Changing an antibody against the toxin RelE

The target is RelE, the toxin of a bacterial addiction module, or toxin-antitoxin system. The site is a lysine-rich surface formed mostly by helices, with a short loop between them and a strand along one edge. The binder is an antibody Fv with a heavy and a light chain.

Target sequence: MHRLLFTTQAKKDYEALHGKLKAQVDKGLERICKNPHVGKPLGGELKGSRSERVSSFRIIYRIYEKTVEVLVLVIEHRKSVYGGH

Starting design: VH: EVQLQESGPSLVKPSQTLSLTCSVTGDSISFFPWSWIRKFPGNKLEYMGYISLGGKTSYHPSLKSRISITRDTSKNQYYLQLNSVTTEDTATYYCASYRGEVWGAGTTVTVSS VL: DIVLTQSPATLSVTPGDSVSLSCRASQSVDDFLHWYQQKSHESPRLLIKYASELMSGIPSRFSGSGSGTDFTLSINSVETEDFGMYFCQQIADNVSTFGGGTKLEIK

Structure prediction before any mutation:
């Protein structure tokens, strides 16, 4: 089971969650910790990162296998536009 | 393995402030939300509140005027402060992980003259 | 506040019986409901998370079902170590709430 780490931005994103959305994101983070490869690999500027969909949001993260860690980069609304592919 | 342990007084006089410490080992408190929960005589549980990974708190509405949850990340401890206690605050107090997977052993606090 | 109503308050059974414990929420909590067991002089133990996900190390005779407002904890063939208190908890709100508990006792 991987350890969760959060960037400063991801901490702010997490702190802004409440209600059922917070509960859904927590469940998504648990899925990622049990199996970090559940998220979809990202390309382009986000190559090396993965995205796990949670309701209207997504969790963008990186896997560090040597230290058995997951770094959460952002938790954002999935209608956000990220770089063109 | 994550372990939690409560410490503090077992007896507090009415109108005083109840202060408890939760010592956490096996993980950093700055990476997860951490909770205080109490069990009254008669087996009723009350979720008192939590402190999140960025230090933001959320409290049970009935306690909001009297409760403070704080932390010291350098000591890997978080704290409960409950002001103006009455005999109705007599309970077993637990620290627990926000997800409820890990609990301390609990500490019984009696509020009595 | 989301109110959780557990019934019955007390359930008296003989070892080997199969039982169901009810938890009803005052509004939908989707599947954001946990079940705990608490024996005398022990801390609560998480049995089931997210209505139906059995925790590692919990016997398979325990199962959870339901979503929205109506939830059930089932124990197939109660064993003597299963007697104690059972609580549901909603985690759909920022500050969660617990049900009033069901005492499972020997008949």
């Amino acid at each position: 089971m991987h350890r969760l780490l959060f960037t400063t931005q991801a901490k702010k994103d997490y702190e802004a969650l409440h209600g059922k959305l917070k509960a859904q994101v927590d469940k998504g983070l648990e899925r990622i910790c049990k199996n970090p490869h559940v998220g979809k690999p990202l390309g382009g500027e986000l190559k090396g990162s993965r995205s796990e969909r949670v309701s209207s949001f997504r969790i963008i993260y990186r896997i560090y296998e040597k230290t058995v860690e997951v770094l959460v980069l952002v938790i954002e609304h999935r209608k956000s536009v990220y770089g063109g592919h | 393995e994550v372990q939690l342990q409560e410490s503090g007084p077992s007896l507090v006089k009415p109108s005083q402030t109840l202060s408890l410490t939760c010592s956490v080992t096996g993980d950093s408190i700055s990476f997860f939300p951490w909770s205080w929960i109490r069990k009254f005589p008669g087996n009723k549980l009350e979720y008192m509140g939590y402190i999140s990974l960025g230090g933001k708190t959320s409290y049970h509405p009935s306690l909001k005027s009297r409760i403070s949850i704080t932390r010291d990340t350098s000591k890997n401890q978080y704290y409960l402060q409950l002001n103006s206690v009455t005999t109705e605050d007599t309970a077993t107090y637990y620290c627990a992980s926000y997800r409820g997977e890990v609990w301390g052993a609990g500490t019984t606090v009696t509020v009595s003259s | 506040d989301i109110v959780l109503t557990q019934s019955p308050a007390t359930l008296s059974v003989t070892p080997g019986d199969s039982v169901s414990l009810s938890c009803r929420a005052s509004q939908s909590v989707d599947d954001f409901l946990h079940w705990y067991q608490q024996k005398s002089h022990e801390s609560p133990r998480l049995l089931i998370k997210y209505a139906s996900e059995l925790m590692s190390g919990i016997p398979s005779r325990f199962s959870g079902s339901g979503s929205g407002t109506d939830f059930t904890l089932s124990i197939n063939s109660v064993e003597t170590e299963d007697f104690g208190m059972y609580f549901c908890q909603q985690i759909a709100d920022n500050v969660s709430t617990f049900g009033g508990g069901t005492k499972l006792e020997i008949k």

All structures and effects described here come from computation rather than measurement, and real binding may differ. Residues are numbered sequentially along each chain, not by an antibody convention. Binder residues are marked heavy or light, and the rest belong to the target.

1. Heavy Tyr98, in CDR-H3, rests against target Lys22, while light Phe32, in CDR-L1, lies against Lys20, Ala23 and Gln24. Would heavy Tyr98Leu/light Phe32Gly be expected to mature affinity? Result: No, predicted affinity erodes sharply, and the starting design stays. The mutant has no reliable pose. Aromatic rings are good surfaces for the long hydrocarbon stems of lysines, so losing both probably removes important packing, though their shares cannot be separated.

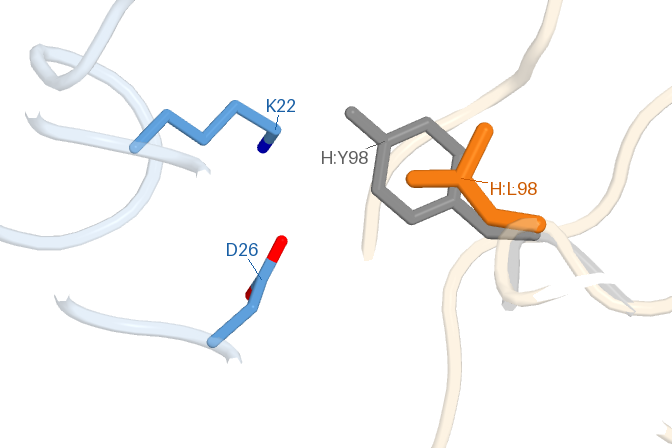
Heavy Tyr98Leu overlaid on the earlier pose near target Lys22 and Asp26, with the old side chain gray, the new one orange and target residues blue. In every panel, a dashed line is a polar contact in that particular model; some don't hold up in repeat predictions, and the text doesn't count them.

2. Light Ser28 makes a backbone hydrogen bond with target Lys20, which light Phe32 also covers. Relative to the best design so far, is light Ser28Asn/Phe32His predicted to be a tighter or a looser binder? Result: Much looser, and it is dropped. No trustworthy complex emerges. Histidine keeps a ring, but a smaller, more polar one that may suit this patch poorly. The asparagine could also contribute.

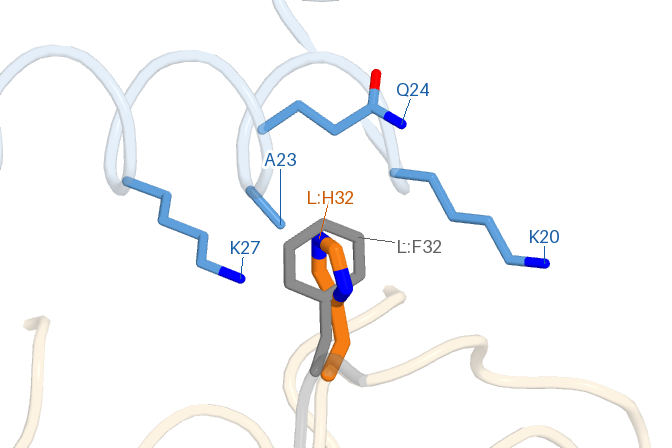
Light Phe32His overlaid on the earlier pose near target Lys20, Ala23, Gln24 and Lys27.

3. Heavy Phe31, in CDR-H1, sits against Arg3 and Leu5 on the target's strand. How does heavy Phe31Asn affect predicted recognition? Result: Recognition looks essentially the same, so the starting design remains. The asparagine only grazes Arg3, Leu4 and Leu5. Packing at this edge apparently adds little.

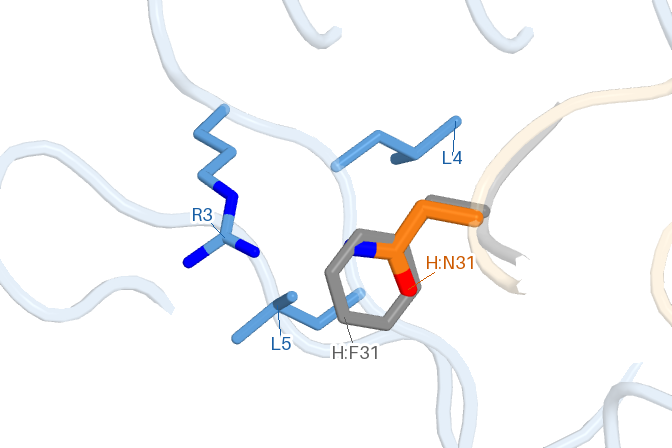
Heavy Phe31Asn beside target Arg3, Leu4 and Leu5.

4. Heavy Leu53, in CDR-H2, nestles against target Phe6, Lys11 and Tyr14. Light Ala92, in CDR-L3, touches Lys20 and forms a backbone-to-backbone hydrogen bond with it. Is heavy Leu53Asn/light Ala92Phe modelled as a weaker or stronger partner? Result: Far weaker, it appears, and neither change is kept. Its position on the target is uncertain. A polar amide may be a poor match for the aromatic patch, or a bulky ring may crowd the backbone pairing at Lys20, or both.

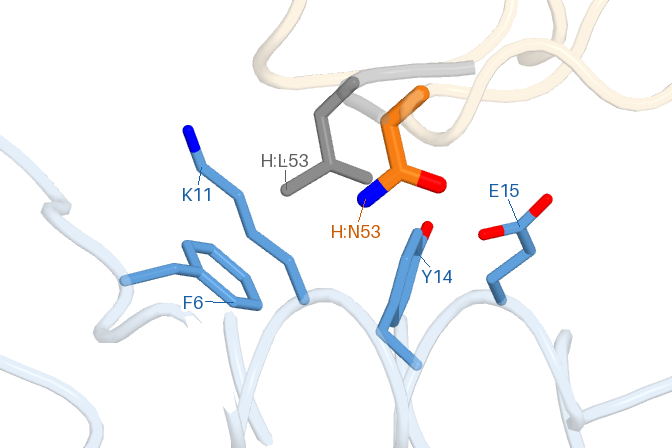
Heavy Leu53Asn with target Phe6, Lys11, Tyr14 and Glu15.

5. Heavy Tyr50 leans on target Lys22, and light Asp31 forms a salt bridge with Lys27. Would heavy Tyr50Trp/light Asp31Tyr count as affinity-maturing in the prediction? Result: No, affinity is expected to fall steeply, and the mutant is set aside. No dependable pose is found. Tyrosine cannot supply the negative charge that paired with Lys27, and tryptophan may be too large beside Lys22. Either could explain the loss.

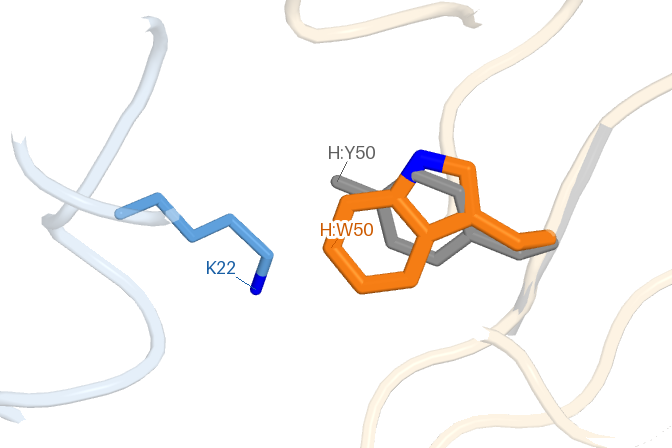
Heavy Tyr50Trp overlaid on the earlier pose near target Lys22.

6. Light Asn94, in CDR-L3, touches target His18 and hydrogen-bonds to the backbone of Gly19. Should we expect light Asn94Asp to bind more tightly or more loosely? Result: More tightly, by prediction, and it becomes the best design so far. Aspartate keeps those contacts and adds a hydrogen bond to His18. Elsewhere, light Phe32 slips off Lys20, and light Lys49 no longer sits near the like charge of Lys34. The likely benefit is a better hydrogen-bond acceptor of nearly the same shape, with a charge that suits this basic surface.

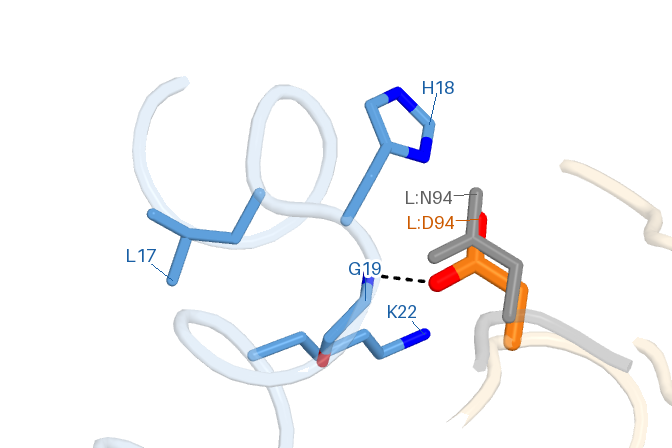
Light Asn94Asp with target Leu17, His18, Gly19 and Lys22.

7. Heavy Pro33 now only brushes target Tyr14, and heavy Gly54 makes a backbone hydrogen bond with Glu15. What does heavy Pro33Glu/Gly54Met do to modelled recognition? Result: Recognition improves, and both changes are carried forward. Heavy Glu33 forms a salt bridge with Lys22, although it also comes near the like charge of Glu15. Heavy Met54 lies along Lys11, Lys12 and Glu15. Light Phe32 regains Lys20, while heavy Leu53 loses Lys11. The new charge pair and the added packing are both plausible causes, and neither is tested alone.

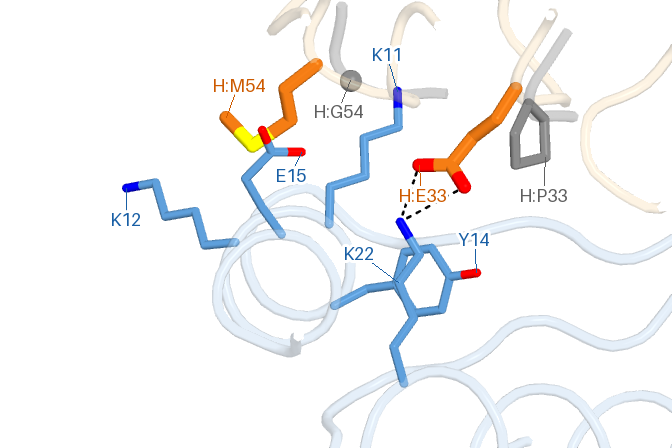
Heavy Pro33Glu/Gly54Met with target Lys11, Lys12, Tyr14, Glu15 and Lys22.

8. Light Ile91, in CDR-L3, makes only glancing contact with target Ala23. Is light Ile91Phe predicted to be a weaker or stronger partner? Result: Apparently neither, so isoleucine stays. The ring merely skims Gly19 and Ala23, suggesting that extra bulk here finds little target surface to cover.

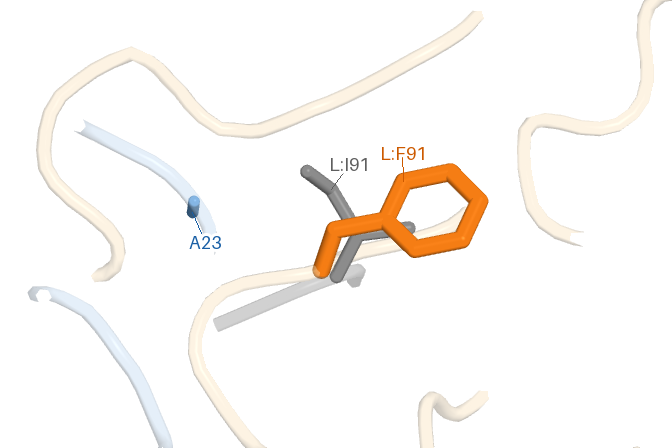
Light Ile91Phe beside target Ala23.

9. Heavy Phe31 still rests on target Arg3 and Leu5, with light Ile91 at the fringe of Ala23. Would heavy Phe31Asn/light Ile91Val be expected to mature affinity? Result: No, predicted affinity stays flat, and neither change is adopted. The asparagine grazes Arg3, Leu5 and Lys11, and the valine hardly reaches Ala23. Heavy Ser30 gains a backbone hydrogen bond with Lys11 and heavy Glu33 settles against Tyr14, perhaps only offsetting the lost packing.

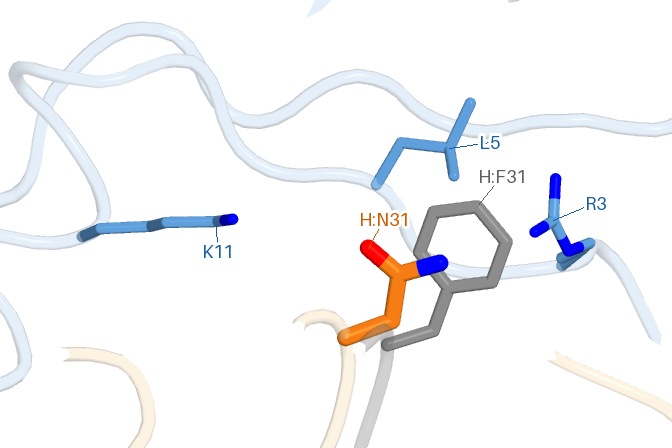
Heavy Phe31Asn with target Arg3, Leu5 and Lys11.

10. Light Val29, in CDR-L1, is scarcely in contact with target Lys20. Is light Val29Ile computed to be tighter or looser than the best design so far? Result: Neither; predicted affinity is about level, and valine stays. Isoleucine is just as marginal to Lys20, so its extra carbon seems to add nothing to the interface.

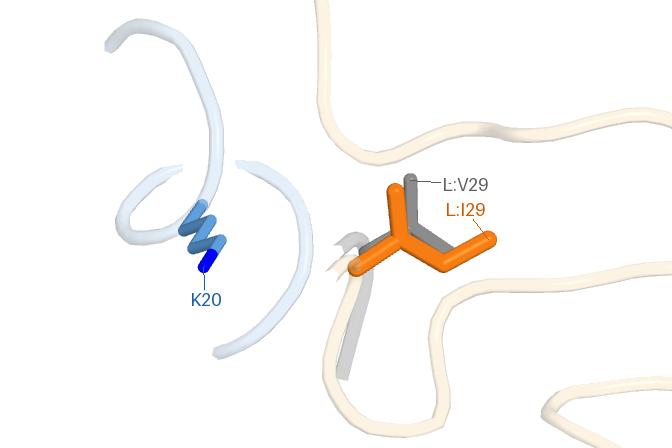
Light Val29Ile beside target Lys20.

11. Heavy Arg99, in CDR-H3, paired with target Glu30 at the start and now forms a salt bridge with Asp26. Light Ala92 still holds Lys20 through packing and its backbone bond. How does heavy Arg99Glu/light Ala92Arg affect predicted recognition? Result: Recognition suffers badly, and the mutant is discarded. It cannot be placed with confidence. Each change plausibly brings like charges together: glutamate near Asp26 and Glu30, and a bulky arginine near Lys20.

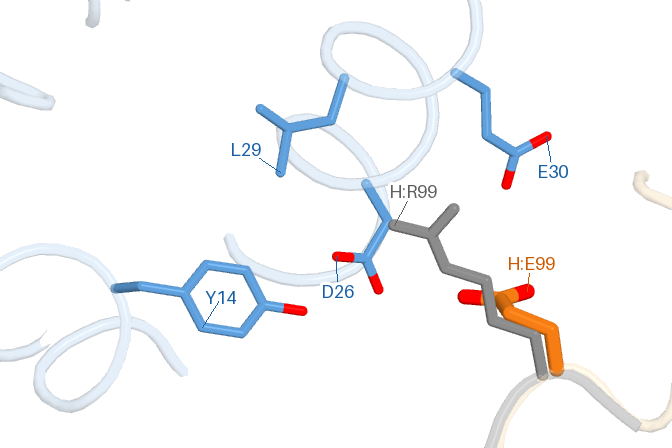
Heavy Arg99Glu overlaid on the earlier pose near target Tyr14, Asp26, Leu29 and Glu30.

12. Light Phe32 covers target Lys20, Ala23 and Gln24, in a region rich in positive charge. Does light Phe32Asp make a weaker or stronger partner in the model? Result: Much weaker, it appears, so phenylalanine stays. No convincing pose remains, and this time a single change is responsible. Nearby lysines evidently do not make an acid welcome everywhere. This position probably needs a broad nonpolar face, which also fits the mutants carrying glycine or histidine here.

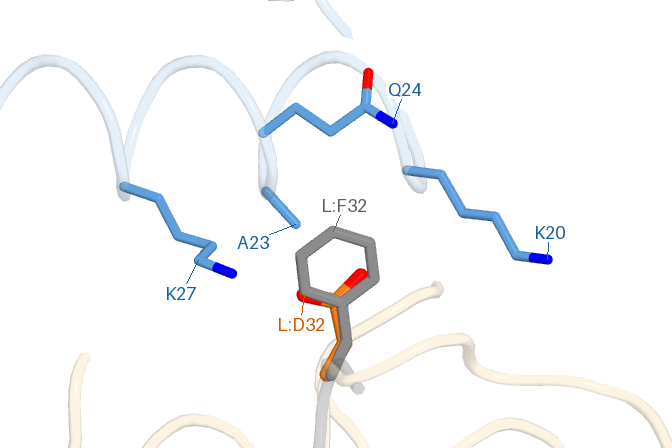
Light Phe32Asp overlaid on the earlier pose near target Lys20, Ala23, Gln24 and Lys27.

13. Heavy Lys56, in CDR-H2, lies against target Glu15. Would heavy Lys56Arg be predicted to mature affinity? Result: No, expected affinity holds steady, and lysine is retained. Arginine keeps the packing and adds a salt bridge with Glu15. Such a bridge may gain little if it merely replaces favorable contacts with water.

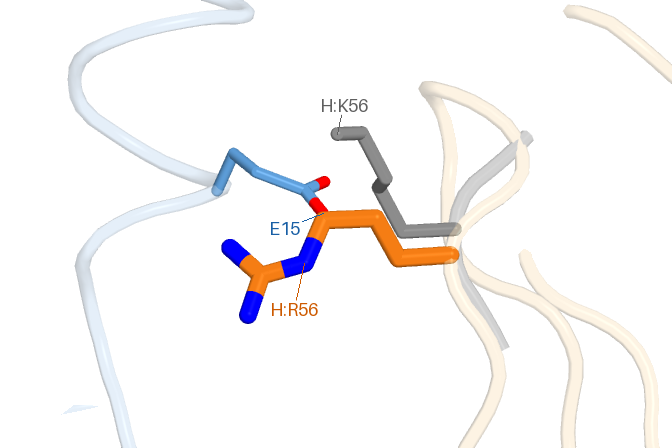
Heavy Lys56Arg beside target Glu15.

14. Heavy Phe31 contacts target Arg3 and Leu5, and heavy Ser52, in CDR-H2, hydrogen-bonds to Glu15. Is heavy Phe31Asn/Ser52Gly expected to bind more tightly or more loosely? Result: More tightly, by prediction, making it the best design so far. The asparagine lightly touches Arg3, Leu5, Phe6 and Lys11, while the glycine hardly meets Glu15. Heavy Ser30 gains its backbone bond with Lys11, and heavy Leu53 returns to that lysine. Heavy Glu33 settles on Tyr14 and is no longer close to Glu15. Since heavy Phe31Asn alone was neutral earlier, glycine may be letting the loops seat better, but the gain could require both changes.

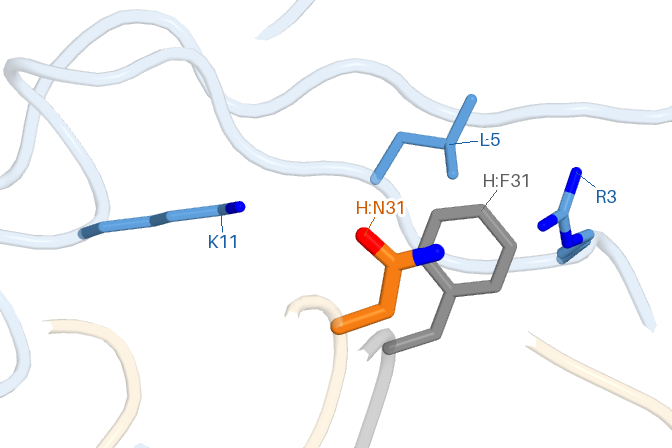
Heavy Phe31Asn with target Arg3, Leu5 and Lys11.

15. Heavy Asn31 sits loosely by target Arg3, Leu5, Phe6 and Lys11, and heavy Arg99 pairs with Asp26. What does heavy Asn31Asp/Arg99Val do to computed recognition? Result: Recognition suffers greatly, and neither change is kept. The aspartate gains a salt bridge with Lys11 and heavy Glu33 hydrogen-bonds to Tyr14, but the valine finds no consistent contact. Heavy Tyr50 loses a hydrogen bond to Lys22, and light Tyr50 loses both its packing and its hydrogen bond with Glu30. Removing the arginine may loosen this whole region, although the aspartate's part is not isolated.

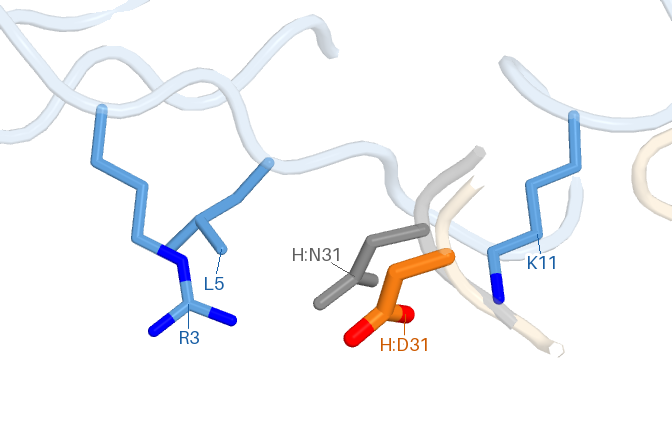
Heavy Asn31Asp with target Arg3, Leu5 and Lys11.

The best design overall is mutant 14, carrying heavy Phe31Asn/Pro33Glu/Ser52Gly/Gly54Met and light Asn94Asp. It is predicted to bind far better than the starting design, with a confidently modelled interface.

Final design: VH: EVQLQESGPSLVKPSQTLSLTCSVTGDSISNFEWSWIRKFPGNKLEYMGYIGLMGKTSYHPSLKSRISITRDTSKNQYYLQLNSVTTEDTATYYCASYRGEVWGAGTTVTVSS VL: DIVLTQSPATLSVTPGDSVSLSCRASQSVDDFLHWYQQKSHESPRLLIKYASELMSGIPSRFSGSGSGTDFTLSINSVETEDFGMYFCQQIADDVSTFGGGTKLEIK

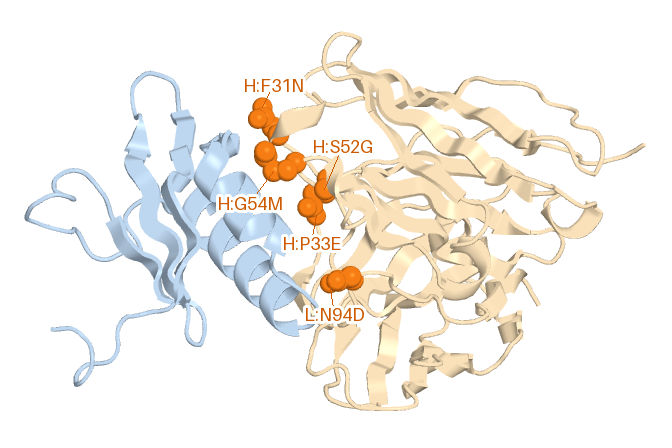
The whole final complex, with the target pale blue, the binder pale orange and side chains that differ from the start as orange spheres.

What does this target want from a binder? The predictions favor nonpolar faces against its helices: most clearly light Phe32 over Lys20, Ala23, Gln24 and Lys27, and probably heavy Tyr98 on Lys22, heavy Leu53 on Phe6, Lys11 and Tyr14, and heavy Met54 along Lys11, Lys12 and Glu15.

They also favor well-placed acids. Light Asp94 at His18 has the most direct support, while heavy Glu33 meets Lys22 and light Asp30 and Asp31 meet Lys20 and Lys27. The acidic patch at Asp26 and Glu30 instead appears to want positive charge, supplied by heavy Arg99 and light Lys49. Small residues seem to suit light position 92, where the backbone bonds to Lys20, and heavy position 52, beside Glu15.

The predictions argue against an acid at light position 32. On the evidence of paired changes only, they also discourage bulk at light 92, losing the charges at heavy 99 or light 31, and replacing heavy Tyr50, Leu53 or Tyr98. The changes tried at light 29, light 91 and heavy 56 offer little, and an added salt bridge does not by itself promise better predicted binding.